# Nanobody variants against UPF0235 protein E6I44_11725

Target, UPF0235 protein E6I44_11725 from a Chloroflexota bacterium: MLALRRDGERVTFTIRVTSRAAANSVGGERDGALLVRVSAPPVEGKANRAVIVLLAEALGLPKSAVRVERGTTARTKRVSVPRDAEAALQRLTK

Starting nanobody (VHH): QVQLVESGGGLVQAGGSLRLSCAASGRTDSIYNMGWFRQAPGKEREFVAAIYLIVGRTYYADSVKGRFTISRDNAKNTVYLQMNSLKPEDTAVYYCAASKRVIMGVRAEFYDYWGQGTQVTVSS

The site spans a target loop and strand (A22 to G28), a further strand (L35 to R37), and helices around E57 and R91. The nanobody approaches these with all three CDRs. Numbering is sequential along each chain rather than by an antibody scheme, and every substitution is in the nanobody. All structures and binding outcomes here are computed, not measured.

## 1. N33Q

N33, in CDR1, has no persistent contact with the target. With glutamine here, predicted affinity rises sharply, and the variant becomes the current lead.

Q33 makes no lasting contact either, but other nanobody residues do: Y32 reaches target G27, V55 reaches target A58, and R101 hydrogen-bonds to the backbone of target S25. The effect is probably indirect, through how the loops sit.

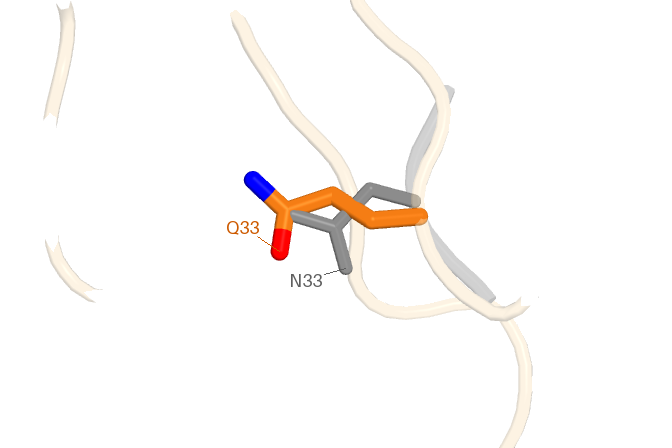
N33Q, with the old side chain gray and the new one orange; target residues, blue in these close-ups, are too distant to appear. Each close-up shows one of several predicted models, with close polar atoms joined by dashes; some don't hold up in repeat predictions, and the text doesn't count them.

## 2. I54A

I54, in CDR2, rests against target A88, R91 and L92. Shortening it is predicted to be damaging.

A54 retains only R91, and nanobody R101 loses its hydrogen bonds to the backbone of target S25 and G27. The cost may lie in this loosening of CDR3 more than in the local cavity.

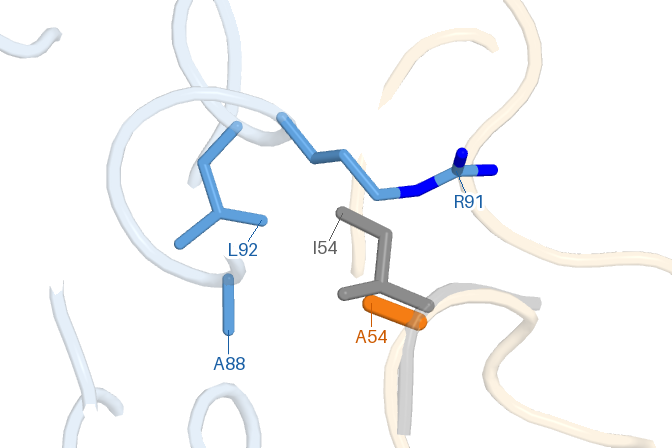
I54A beside target A88, R91 and L92.

## 3. R57N/F110I

R57 in CDR2 forms a salt bridge with target E57, while F110 in CDR3 covers target A22 and A23. Predicted binding is weaker for the pair.

Neutral N57 only grazes the glutamate, and I110 keeps A23 alone. Lost charge pairing or reduced nonpolar cover could each be responsible.

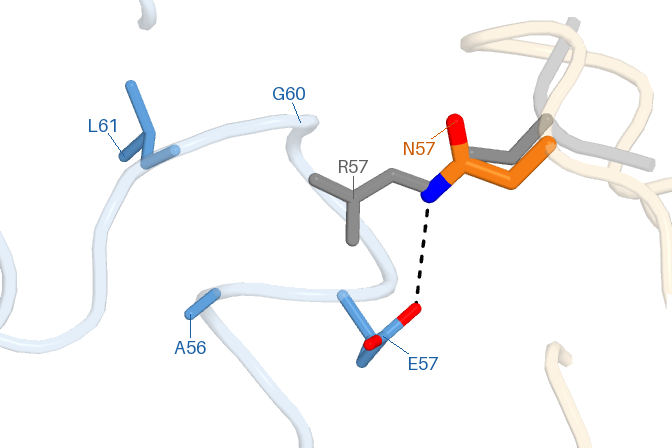
R57N with target A56, E57, G60 and L61.

## 4. R57K/I103V

R57 pairs with target E57, and I103 in CDR3 lies against target S25. These substitutions are predicted to be tolerated, and the current lead stays.

Lysine keeps the salt bridge and valine still meets S25, so both seem to preserve the relevant chemistry.

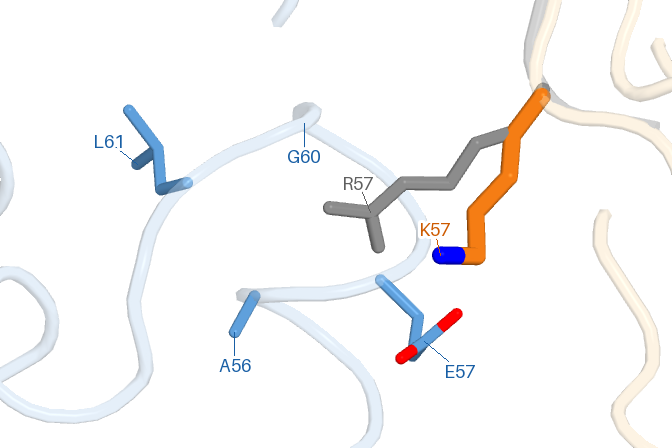
R57K near target A56, E57, G60 and L61.

## 5. Y32N

Y32, in CDR1, touches target G27, R91, L92 and K94, and hydrogen-bonds to the backbone of the last three. Asparagine is predicted to be advantageous, and this variant takes over as the current lead.

N32 hydrogen-bonds to R91 and touches L92, while the backbones of nanobody D29 and I31 gain bonds to R91. Removing the bulky ring may let CDR1 settle around the arginine, a good donor for backbone carbonyls.

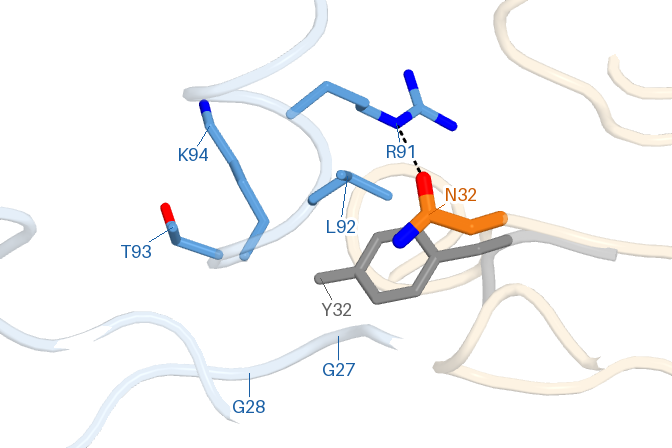
Y32N among target G27, G28, R91, L92, T93 and K94.

## 6. Y59V

Y59, in CDR2, hydrogen-bonds to target E57. Predicted affinity is essentially unchanged with valine, which is not adopted.

V59 has no stable contact, and nanobody D29 loses its bond to target R91. Neither bond appears essential, perhaps because other partners remain for both target residues.

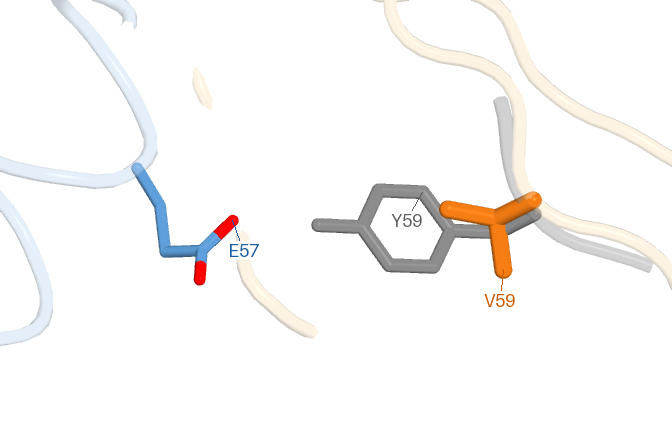
Y59V beside target E57.

## 7. S30G/R101S

S30 in CDR1 just brushes target K94. R101 in CDR3 lies along target S25 to G27, near the like-charged R37, and hydrogen-bonds to the S25 side chain and the backbone of S25, G27 and L35. Predicted affinity falls steeply.

G30 still brushes K94, but S101 scarcely reaches the strands. Losing arginine's length and hydrogen-bond donors is the likeliest cause, although added flexibility from glycine may contribute.

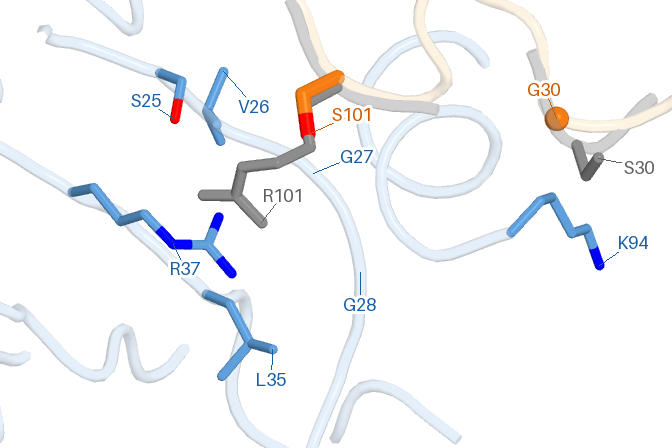
S30G/R101S with target S25 to G28, L35, R37 and K94.

## 8. I31V/I54M

I31 in CDR1 bonds to target R91 through its backbone, and I54 contacts target A88, R91 and L92. The pair is predicted to be harmless, without displacing the current lead.

V31 keeps the bond, which needs no particular side chain. M54 holds A88 and R91 but gives up L92, apparently a dispensable contact for this position.

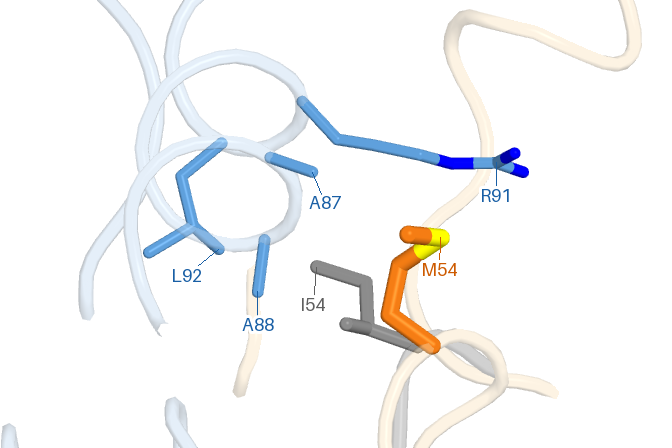
I54M against target A87, A88, R91 and L92.

## 9. R57K

The salt bridge from R57 to target E57 is now tested alone. Predicted binding is about as strong as before, so arginine stays.

K57 forms the same bridge, suggesting that either long, positive side chain suits the glutamate.

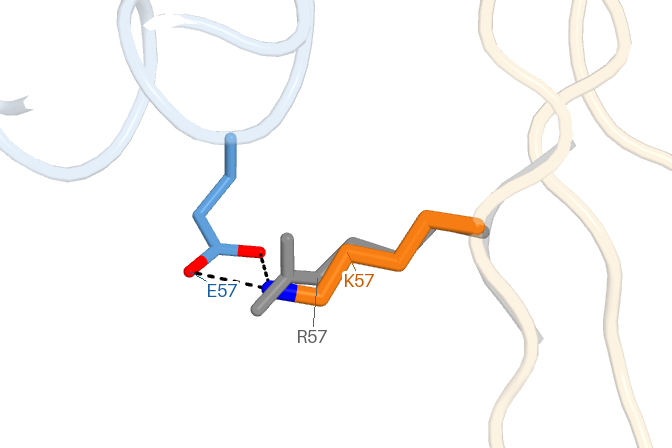
R57K facing target E57.

## 10. T28K/D29E

In CDR1, T28 skims target R91 and the D29 backbone bonds to it. Predicted affinity holds level, and neither substitution is kept.

K28 has no consistent contact, and E29 only brushes target R91 and K94. The new glutamate forms no salt bridge with these basic residues, perhaps because this edge is loosely held.

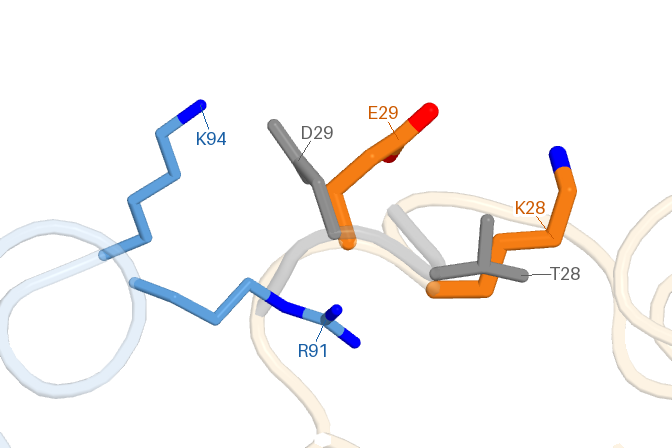
T28K/D29E near target R91 and K94.

## 11. I103V

I103 leans on target S25. Valine alone is predicted to be tolerated, leaving the current lead in place.

V103 keeps that contact, so the extra carbon of isoleucine seems unnecessary. Nanobody N32 loses its hydrogen bond to target R91 at no evident cost.

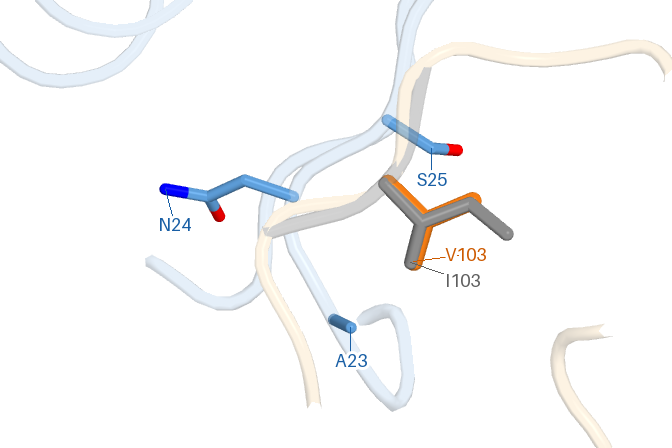
I103V beside target A23, N24 and S25.

## 12. V55T/I103V

V55 in CDR2 touches target L59 and G60, and I103 touches target S25. Together the substitutions are predicted to be harmless but bring no gain.

T55 retains L59 without G60, and V103 retains S25. Threonine's valine-like shape probably compensates for its polarity.

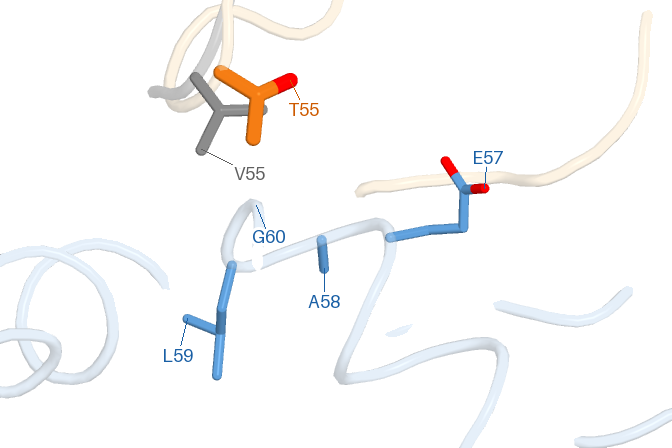
V55T with target E57, A58, L59 and G60.

## 13. Y52F/R57Y

Y52 in CDR2 lies against target E57, the salt-bridge partner of R57. This combination is predicted to be harmful.

F52 contacts target E57 and A58, but Y57 hardly meets the glutamate. Nanobody Y59 loses its bond to E57, and M104 loses side-chain contact with target N24 and L54. As in variant 3, removing the positive charge is a plausible cause, but it is not isolated.

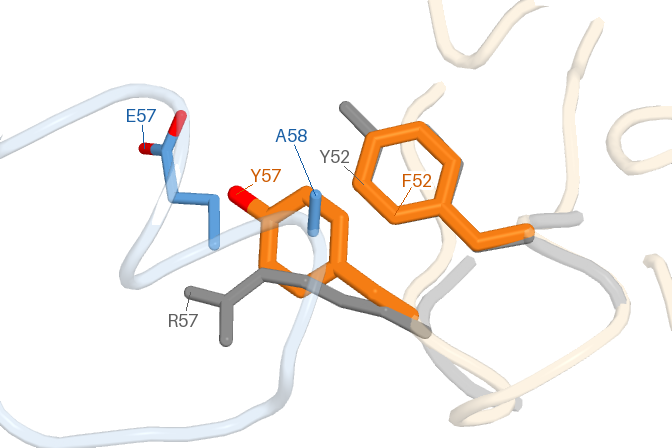
Y52F/R57Y beside target E57 and A58.

## 14. T28Y

T28 makes only glancing contact with target R91. Tyrosine leaves predicted binding about the same and is not carried forward.

Y28 bonds to R91 through its backbone, so the ring itself seems to add little.

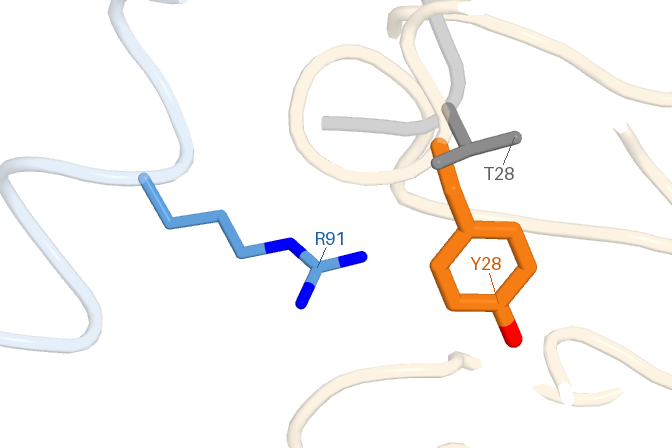
T28Y near target R91.

## 15. K100H

K100, in CDR3, has no sustained target contact. Histidine is predicted to be tolerated, and the current lead is unchanged.

H100 also stays clear of the target, which probably explains the indifference.

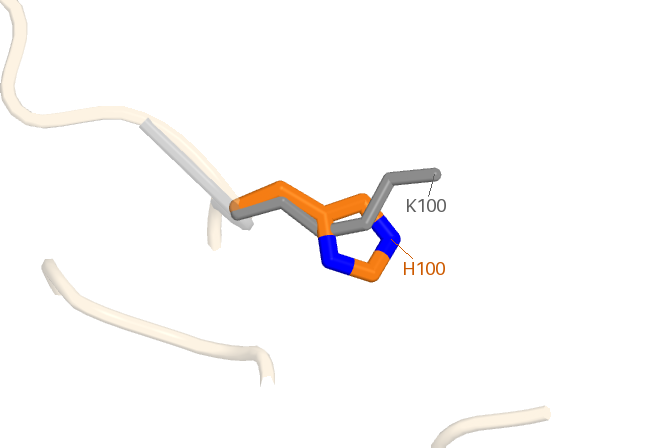
K100H, with no target residue close enough to be drawn.

## 16. Y52I/V55I

Y52 contacts target E57, while V55 contacts target L59 and G60. Predicted binding is stronger, making this variant the current lead.

I52 only grazes target E57 and A58, I55 holds L59, and nanobody N32 now bonds to the backbone of target R91. Aliphatic side chains may fit this helix better, but the contacts do not clearly explain the gain, and neither substitution can be credited alone.

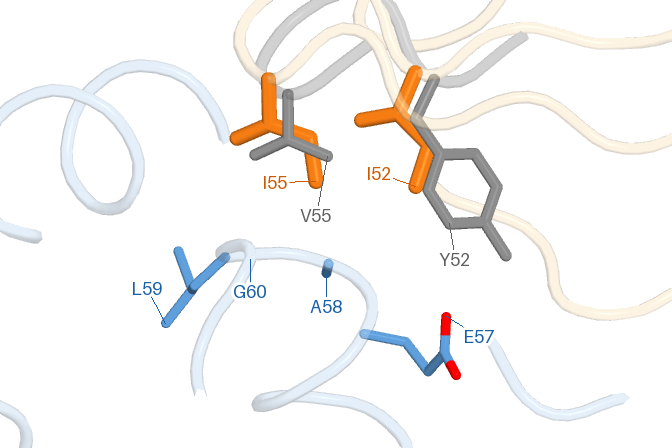
Y52I/V55I with target E57, A58, L59 and G60.

## 17. I54A/R57K

I54 now touches target A88 and R91, and R57 bonds to the backbone of target E57 as well as pairing with its charge. Predicted affinity hardly moves, so the current lead stands.

A54 keeps both neighbours. K57 loses the backbone bond but preserves the salt bridge, which seems to be enough.

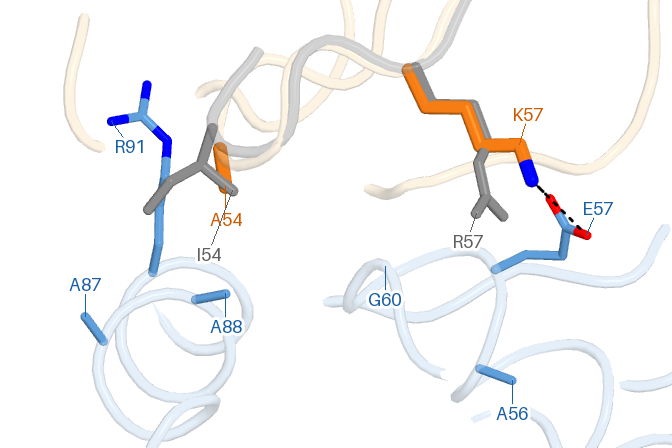
I54A/R57K with target A56, E57, G60, A87, A88 and R91.

## 18. I54A

I54, against target A88 and R91, is shortened on its own. This is predicted to be harmless, though not an improvement.

A54 touches only A88. Unlike in variant 2, nanobody R101 keeps its bonds, suggesting that the value of isoleucine depends on the surrounding loops.

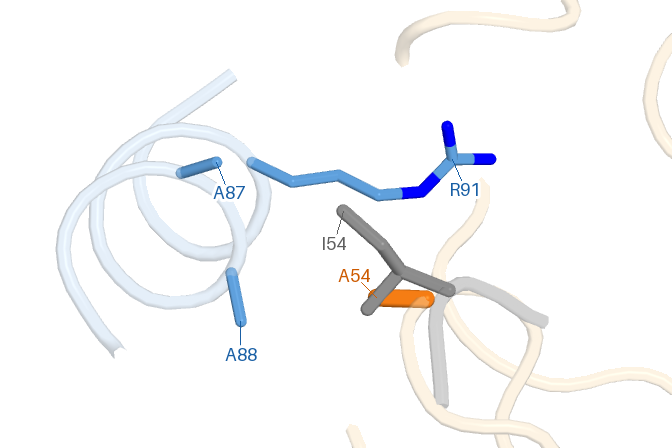
I54A beside target A87, A88 and R91.

## Final design

The best design is variant 16, carrying Y32N/N33Q/Y52I/V55I: QVQLVESGGGLVQAGGSLRLSCAASGRTDSINQMGWFRQAPGKEREFVAAIILIIGRTYYADSVKGRFTISRDNAKNTVYLQMNSLKPEDTAVYYCAASKRVIMGVRAEFYDYWGQGTQVTVSS

Its predicted binding is much stronger than that of the starting nanobody, and its modelled interface is confident.

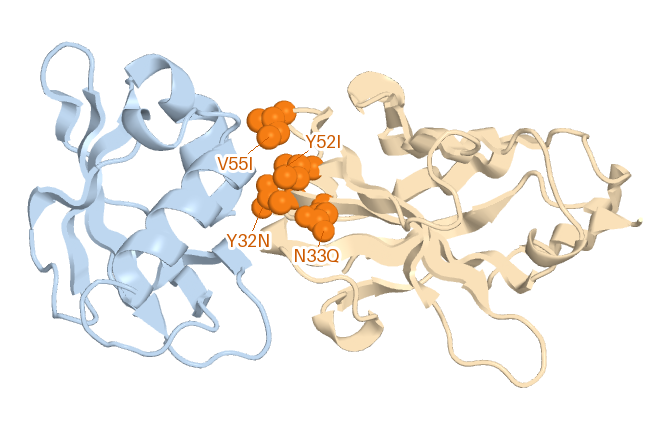
The final complex, with the target pale blue, the nanobody pale orange and the substituted side chains as orange spheres.

## What the target wants

The predictions favor a CDR3 anchored along the target strands, with R101 bonding to target S25, G27 and L35 despite the nearby R37. Nanobody V102 and M104 pair backbone to backbone with target V26 and N24, though neither was varied. F110 covers target A22 and A23, and position 103 accepts isoleucine or valine.

In CDR2, they favor arginine or lysine at 57 opposite target E57, and isoleucines at 52 and 55 as a pair. A nonpolar residue at 54 meets target A88, with isoleucine the safer choice across backgrounds. In CDR1, they favor glutamine at 33 and the small, polar N32, with the loop's backbone engaging target R91. Nanobody positions 28, 29, 31, 59 and 100 tolerate the substitutions tried.

The changes to avoid are shortening R101 and removing the positive charge at 57, although both were tested only alongside another substitution.